# Nanobody variants against a bacterial phosphoenolpyruvate–glycerone phosphotransferase

Target, bacterial phosphoenolpyruvate–glycerone phosphotransferase: MSNVGIVIVSHSADVARGTADMVRQMVGDEVPLAFCGGDPSGGLGTSVETIMQAIDAAWSDSGIAILVDLGGAETNSEMAIEMQPAERRGRIVICNAPVVEGAVMAATEASGGGSLDDVKRTAEELSPG

Starting nanobody, numbered sequentially: EVQLVESGGGLVQPGRSLTLSCAASGFTFSDSIMTWYRQAPGKQRELVAFITRRGTYYADSVKGRFTISRDNAKNSIYLQMNSLRPEDTALYYCAANVREELGGIEVKEYWGQGTQVTVSS

Predicted complex (target, then binder):
């Protein structure tokens, strides 16, 4: 069974890439990872379809933890989860945490073999609330 | 270079049919989510349909009238539009959500230039 996968969603492509680079350096290829960021040319930010593709890219039988930085992207992440097959929906969570710090903490827990609940809890421990 | 080229737009009368095509290049097509969007004058861009490896999805306003399909051998998607109405008048865009080849961890969204569909008497 693979480690919990991490999906990083940001309206800023630079934030998403930098966060993913940091996570990759810390945990290597042992944690499934995908990221997506906003389109500088405008539009609706990170679309539901983009997030669905990221979930597929990082998919793990242990589940997916999503780190997201904006309310609109959070709404689209919720919609992407709802469009998943029923057997996947219970294995995908959105962490209420700052995207950079949360992704680092989530990935660290996942690399140690933590469950989806452990990963979510660890990512959220320093959330300002 | 990722390219998406829409074609097939035009002027048609209400009740008629039209098929849009989107030819894709520069990425691994079979893994991508492919989407048709449209934008009517004065309105927000809206989802029309998308196709994934697992299935297809349609906006309520087009369900039963429009069909999205995918030909992986031709790196193309199509939108068959039947029973066209004046409210279907819009610029139609093809979009792709693509996993970048190296590393495989970035998902990017690419857009075509659009093809105009006008439904008018």
């Amino acid at each position: 069974m693979s480690n919990v996968g991490i999906v990083i969603v940001s309206h800023s492509a630079d934030v998403a890439r930098g966060t993913a680079d940091m996570v990759r350096q810390m945990v290597g290829d042992e944690v499934p990872l995908a990221f997506c960021g906003g389109d500088p040319s405008g539009g609706l930010g990170t679309s539901v379809e983009t997030i669905m593709q990221a979930i597929d890219a990082a998919w793990s039988d242990s589940g997916i933890a999503i780190l997201v930085d904006l309310g609109g992207a959070e709404t689209n992440s919720e919609m992407a989860i709802e469009m998943q097959p029923a057997e996947r929906r219970g294995r995908i969570v959105i962490c209420n945490a700052p995207v950079v710090e949360g992704a680092v903490m989530a990935a660290t827990e996942a690399s140690g073999g933590g469950s989806l609940d452990d990963v979510k809890r660890t990512a959220e421990e320093l959330s300002p609330g | 270079e990722v390219q998406l080229v829409e074609s097939g737009g035009g002027l048609v009368q209400p009740g008629r049919s039209l098929t849009l095509s989107c030819a894709a290049s520069g990425f691994t097509f079979s893994d991508s989510i492919m989407t048709w969007y449209r934008q009517a004058p004065g309105k927000q861009r809206e989802l029309v349909a998308f196709i994934t490896r697992r299935g297809t999805y349609y906006a309520d306003s087009v369900k039963g009238r429009f069909t999205i399909s995918r030909d992986n051998a031709k790196n193309s998607i199509y939108l068959q539009m039947n029973s066209l109405r004046p409210e279907d008048t819009a610029l139609y865009y093809c979009a792709a959500n693509v996993r970048e080849e190296l590393g495989g961890i970035e998902v990017k969204e690419y857009w075509g230039q659009g093809t105009q569909v006008t439904v008018s008497s």

All structures and binding outcomes were computational predictions, and none was measured.

## Aspartate in place of Val107, asparagine in place of Glu109

The binder's Val107, in CDR3, paired its backbone with target Phe35 and packed against Thr50, Gln53 and Ala54. Binder Glu109 hydrogen-bonded to target Ser47 and Thr50. Relative to the starting design, predicted binding deteriorated sharply with both mutations. No reliable pose emerged, possibly because aspartate put a charge into a site suited to nonpolar valine.

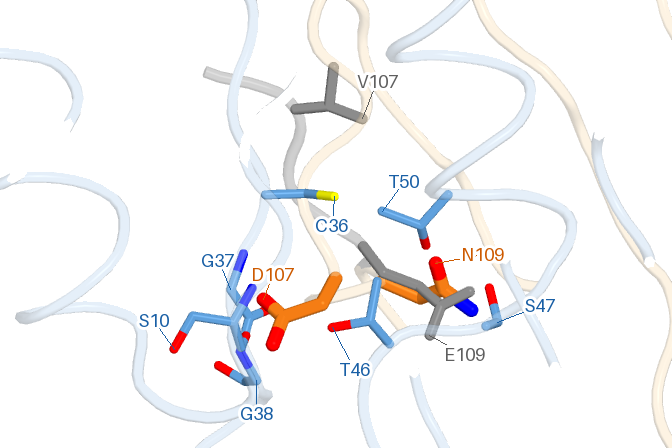
Aspartate in place of Val107 and asparagine in place of Glu109 near target Ser47 and Thr50, with old side chains gray, new ones orange and target residues blue. Each close-up shows one of several predicted models, with close polar atoms joined by dashes; the text follows the consensus of the predictions, so the two can differ.

## Tyrosine in place of Phe50, valine in place of Glu106

In the binder, Phe50 of CDR2 rested on target Glu49, Met52 and Met83, while Glu106 of CDR3 formed a salt bridge with target Arg17 and touched Phe35. In the prediction, the double mutant looked like a large step backward. It had no dependable placement, and either the added hydroxyl or the lost charge could have been responsible.

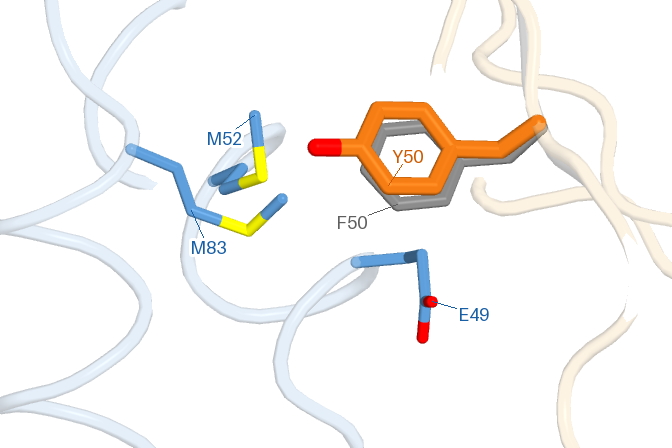
Tyrosine in place of Phe50 near target Glu49, Met52 and Met83.

## Lysine in place of Asn97, tryptophan in place of Gly104

The binder's Asn97, in CDR3, hydrogen-bonded to target Thr50 and lay against Glu49 and Gln53. Binder Gly104 made no consistent contact. Compared with the running best, the two mutations produced much looser predicted binding. The pose was uncertain, perhaps because lysine crowded the target helix or tryptophan restricted the loop.

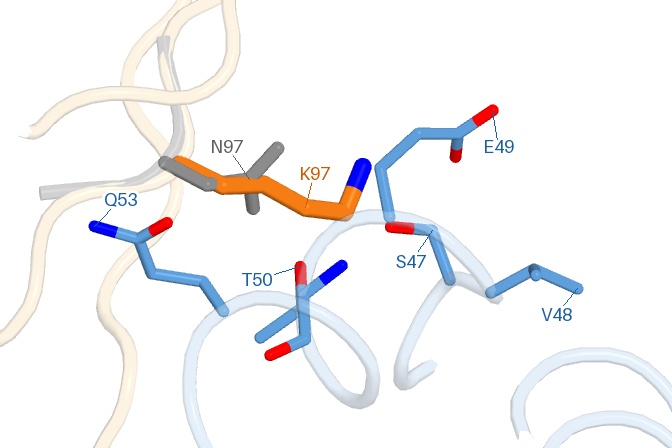
Lysine in place of Asn97 near target Glu49, Thr50 and Gln53.

## Isoleucine in place of Glu106

This mutation replaced the binder side chain that engaged target Arg17 and Phe35. The isoleucine variant lost much of its predicted affinity. No bound arrangement could be trusted, suggesting that nonpolar packing could not substitute for the salt bridge.

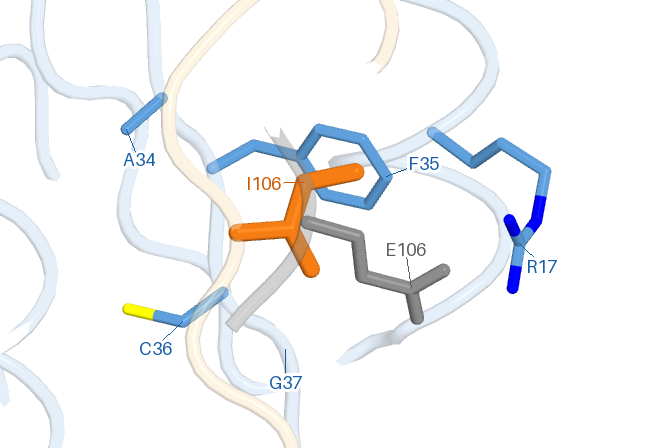
Isoleucine in place of Glu106 near target Arg17 and Phe35.

## Phenylalanine in place of Glu106, glutamine in place of Val107

Both binder residues adjoined target Phe35, with the glutamate reaching target Arg17 and the valine touching Thr50, Gln53 and Ala54. Carrying both mutations, the binder was predicted to attach far less firmly. New contacts could not be assigned. Losing the salt bridge probably mattered, and polar glutamine may have added to the cost.

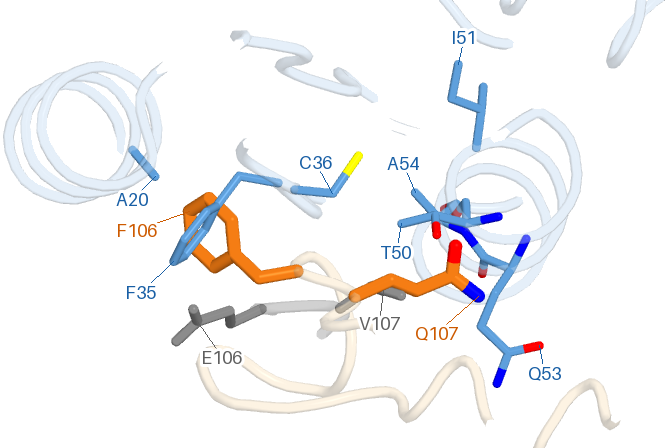
Phenylalanine in place of Glu106 and glutamine in place of Val107 near target Phe35, Thr50 and Ala54.

## Glutamine in place of Asn97

This mutation lengthened the binder amide that hydrogen-bonded to target Thr50 by one methylene group. Relative to the running best, predicted binding deteriorated severely. The variant found no convincing pose. Because the amide was retained, reach and fit probably mattered more than polarity alone.

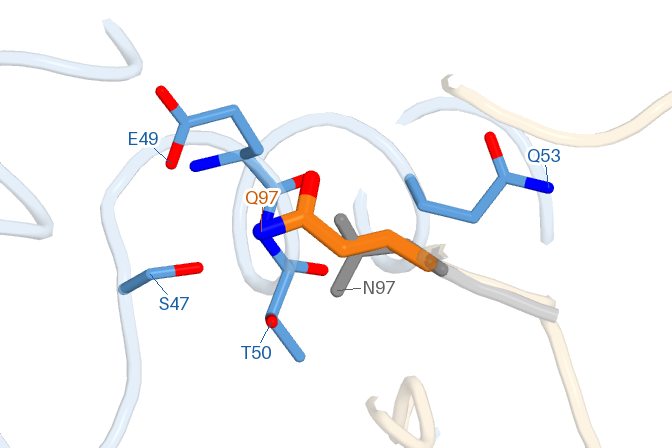
Glutamine in place of Asn97 near target Glu49, Thr50 and Gln53.

## Proline in place of Gly103

The binder's Gly103, in CDR3, had no lasting contact with the target. The proline mutant looked like an improvement in predicted binding and became the running best. Pro103 packed against target Arg24. Binder Ile105 gained a backbone hydrogen bond to target Leu33, and its packing shifted from Leu33 and Phe35 to Ala34 and Ala57. The added contact and longer strand pairing plausibly explained the gain.

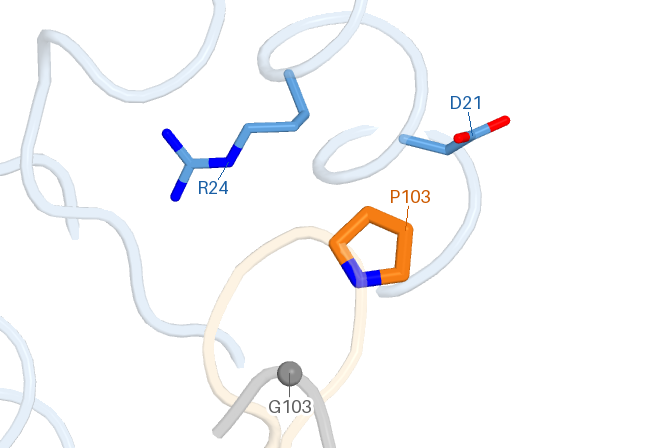
Proline in place of Gly103 near target Asp21 and Arg24.

## Proline in place of Ile33, aspartate in place of Val107

The binder's Ile33, in CDR1, covered target Glu49, Met52 and Gln53, and binder Val107 packed against the same helix. Compared with the running best, the pair produced far looser predicted binding. No credible complex resulted. Proline may have distorted CDR1, although aspartate at position 107 had already accompanied a large loss.

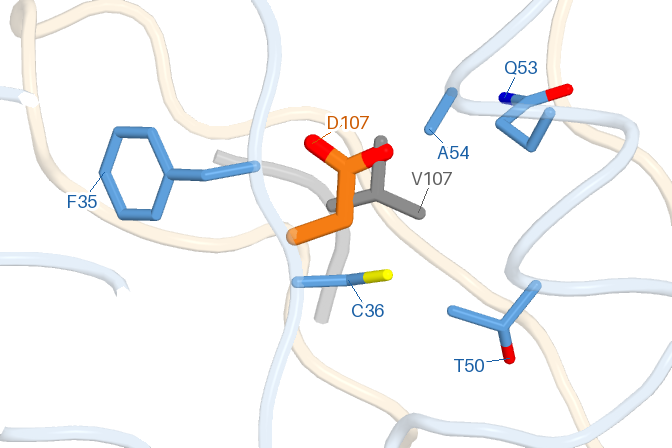
Aspartate in place of Val107 near target Phe35, Thr50 and Ala54.

## Lysine in place of Phe50, isoleucine in place of Leu102

Binder Phe50 contacted target Glu49, Met52 and Met83, and binder Leu102, in CDR3, touched target Phe35. The variant suffered a large loss of predicted affinity. Its placement was unreliable. Exchanging an aromatic ring for a charge beside the methionines seemed the likelier cause, but neither mutation was tested alone.

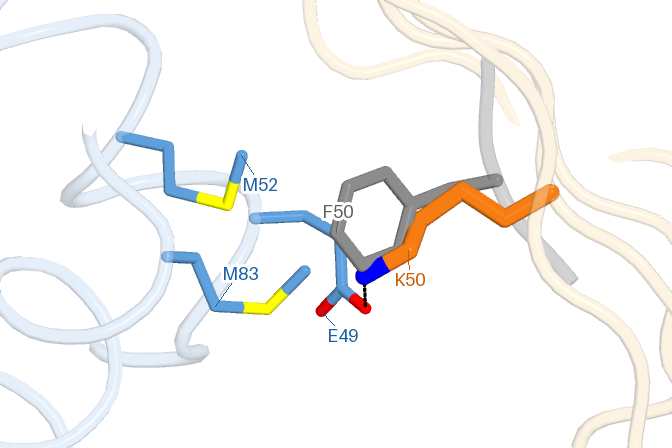
Lysine in place of Phe50 near target Glu49, Met52 and Met83.

## Lysine in place of Thr35, asparagine in place of Glu109

The binder's Thr35, in CDR1, only grazed target Glu49, while binder Glu109 hydrogen-bonded to target Ser47. With both mutations, the binder was expected to attach much less firmly. No clear pose formed. Although lysine complemented the charge of target Glu49, it may have lacked room, and asparagine may have been too short to reach Ser47.

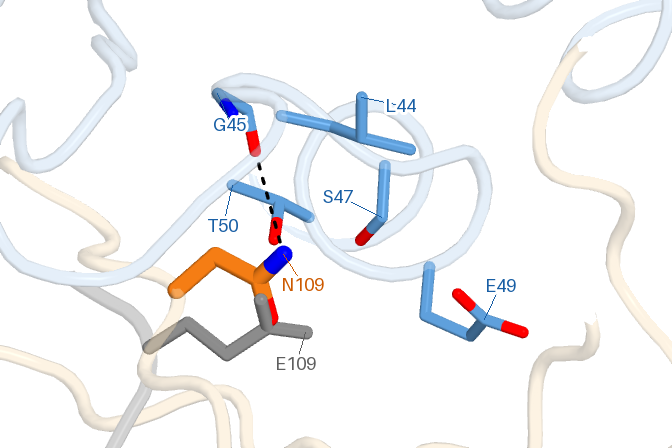
Asparagine in place of Glu109 near target Ser47, Glu49 and Thr50.

## Glutamate in place of Arg99

The binder's Arg99, in CDR3, lay against target Gln53 and Ala57. With its charge reversed, predicted binding deteriorated greatly relative to the running best. The complex was poorly defined. Glutamate may have given up packing or been repelled by nearby target Asp56.

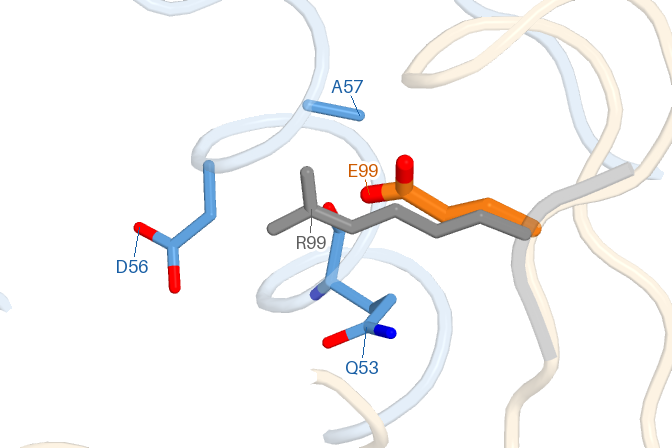
Glutamate in place of Arg99 near target Gln53, Asp56 and Ala57.

## Tyrosine in place of Ser32, tryptophan in place of Arg99

The binder's Ser32, in CDR1, brushed target Gln53, which binder Arg99 also contacted. As modelled, this doubly aromatic mutant looked like a major step backward. It could not be positioned with confidence. The rings may have crowded the helix, or the loss of arginine may itself have been costly.

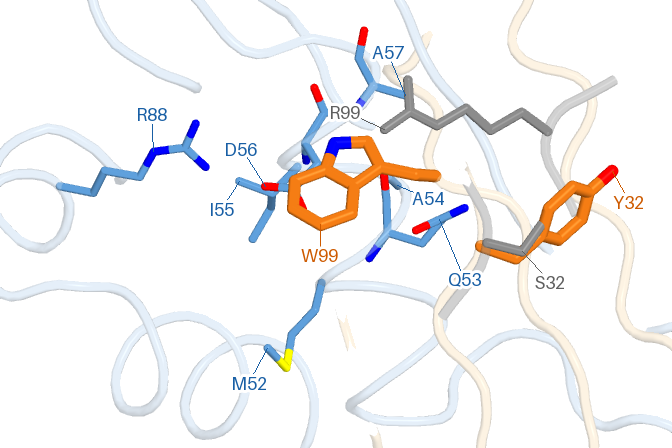
Tyrosine in place of Ser32 and tryptophan in place of Arg99 near target Gln53, Asp56 and Ala57.

## Tyrosine in place of Pro103, valine in place of Lys108

Binder Pro103 touched target Arg24, and binder Lys108, in CDR3, sat near the similarly charged target Arg17. Compared with the running best, the mutations produced much tighter predicted binding, and both were carried forward. Tyr103 packed against target Ala20 and Asp21, Val108 made no stable contact, and binder Glu106 gained packing against target Arg17. Better helix coverage and relief of charge repulsion could both have contributed.

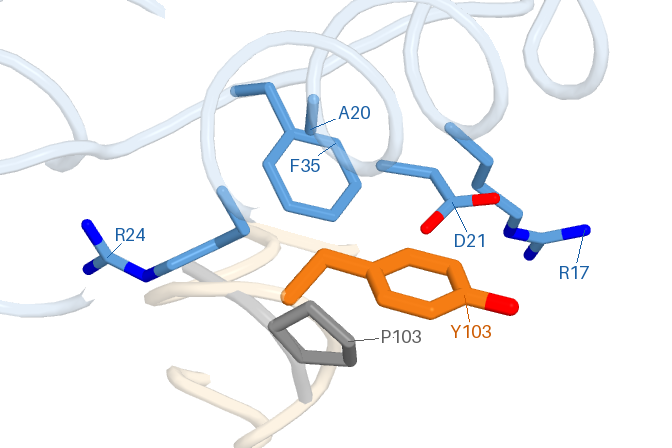
Tyrosine in place of Pro103 near target Ala20, Asp21 and Arg24.

## Glycine in place of Leu102, histidine in place of Tyr103

Binder Leu102 now rested on target Arg17, and binder Tyr103 on target Ala20 and Asp21. The variant gained predicted affinity and became the running best. His103 hydrogen-bonded to target Asp21 and packed against Asp21 and Arg24. Gly102 made no persistent contact, and binder Glu106 lost its packing against target Arg17 but kept the salt bridge. The new hydrogen bond, a more flexible loop, or both may have outweighed the lost packing.

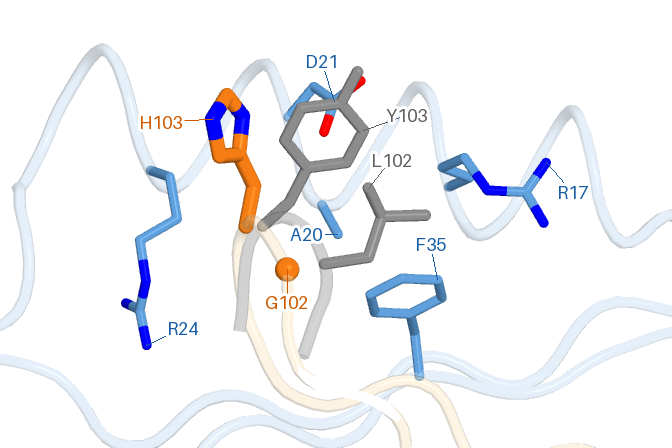
Glycine in place of Leu102 and histidine in place of Tyr103 near target Arg17, Asp21 and Arg24.

## Glycine in place of Arg54, serine in place of Asn97

The binder's Arg54, in CDR2, formed a salt bridge with target Asp56 and touched Pro85, close to Arg88. Binder Asn97 engaged target Thr50 and Gln53. Carrying both mutations, the binder was predicted to attach less firmly. Gly54 lost contact, while Ser97 kept the hydrogen bonds but no longer packed against target Gln53. Binder Ile33 also lost its hydrogen bond to that glutamine. These losses apparently outweighed a new hydrogen bond from binder Thr35 to target Glu49.

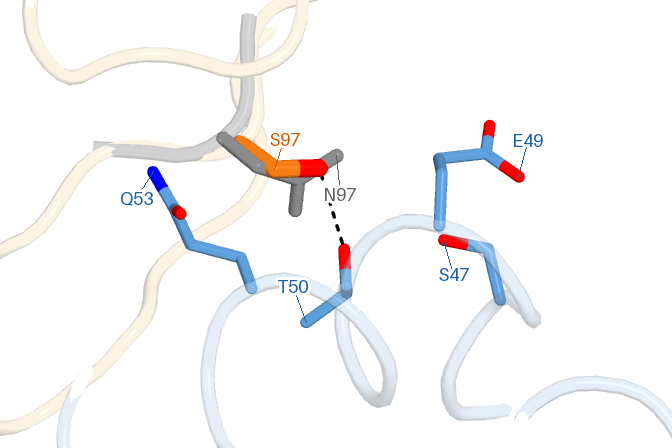
Serine in place of Asn97 near target Thr50 and Gln53.

## Valine in place of Ile105, glutamine in place of Glu109

Binder Ile105 paired its backbone with target Leu33 and Phe35 and touched Ala34 and Ala57. Binder Glu109 hydrogen-bonded to target Ser47, near the like charge of Glu49. Predicted binding persisted essentially unchanged, and the running best was retained. Val105 preserved the isoleucine's contacts, while Gln109 switched its hydrogen bond to target Glu49, which binder Thr35 and Asn97 also engaged. These gains may have balanced the lost bond to target Ser47.

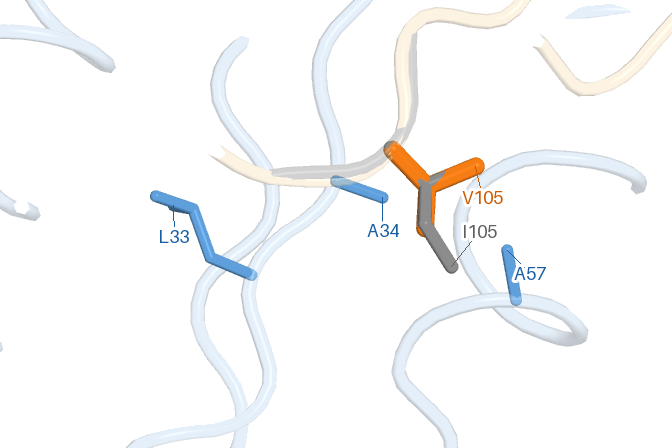
Valine in place of Ile105 near target Leu33, Ala34 and Ala57.

## Isoleucine in place of Thr35, glycine in place of Tyr57

Binder Thr35 scarcely reached target Glu49. Binder Tyr57, in CDR2, packed against target Met83 and hydrogen-bonded to its backbone. The mutant looked like a large step backward in computed binding. Ile35 packed against target Glu49, but Gly57 made no steady contact, and binder Ile33 lost its hydrogen bond to target Gln53. Removal of the tyrosine was a plausible cause, although it was not isolated.

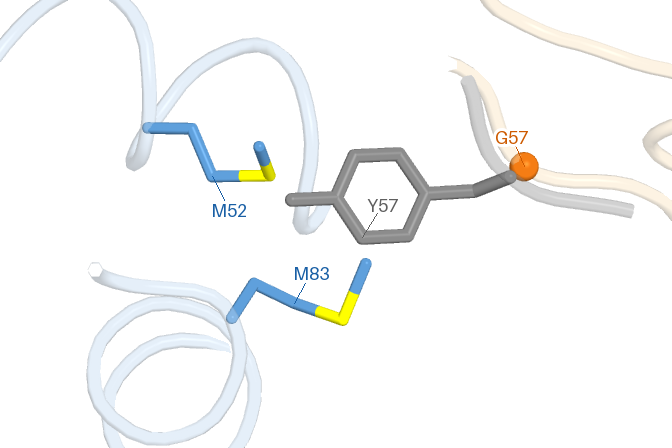
Glycine in place of Tyr57 near target Met52 and Met83.

## The best design and what the predictions favored

The best design carried glycine in place of Leu102, histidine in place of Gly103 and valine in place of Lys108. It had a confidently modelled interface and far better predicted binding than the start.

Final sequence: EVQLVESGGGLVQPGRSLTLSCAASGFTFSDSIMTWYRQAPGKQRELVAFITRRGTYYADSVKGRFTISRDNAKNSIYLQMNSLRPEDTALYYCAANVREEGHGIEVVEYWGQGTQVTVSS

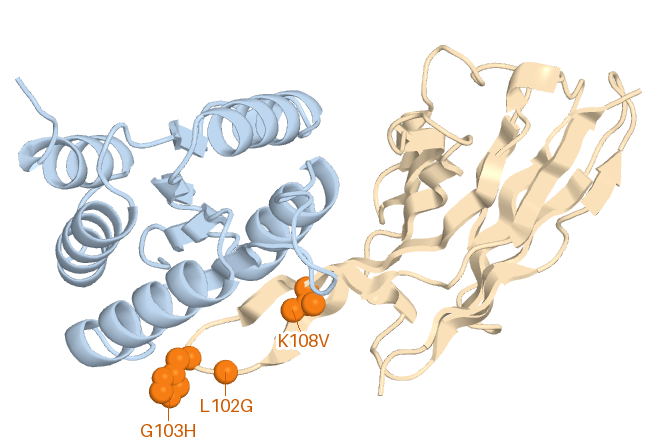
The whole final complex, with the target pale blue, the binder pale orange and side chains that differ from the start as orange spheres.

The predictions favored a CDR3 whose backbone paired with the target strand at Leu33 and Phe35, with isoleucine or valine at binder position 105, valine at 107 and glutamate at 106 to meet target Arg17. They also favored a residue at binder position 103 that reached the target helix around Asp21 and Arg24, with histidine ranking highest alongside Gly102 and an uncharged position 108.

Along the target helix from Glu49 to Ala57, the preferred binder retained nonpolar Ile33, the short amide of Asn97 and the long side chain of Arg99. Its Tyr37 hydrogen-bonded to target Glu49, its Arg53 and Arg54 paired with target Asp56, and its aromatic Phe50 and Tyr57 covered target Met83. Binder position 109 accepted glutamate or, alongside Val105, glutamine.

The clearest changes to avoid in the binder, each predicted in isolation, were making Glu106 nonpolar, lengthening Asn97 and reversing the charge of Arg99. Paired mutations also argued, less directly, against polar residues at 107, asparagine at 109, replacing Phe50, and removing the side chain of Arg54 or Tyr57.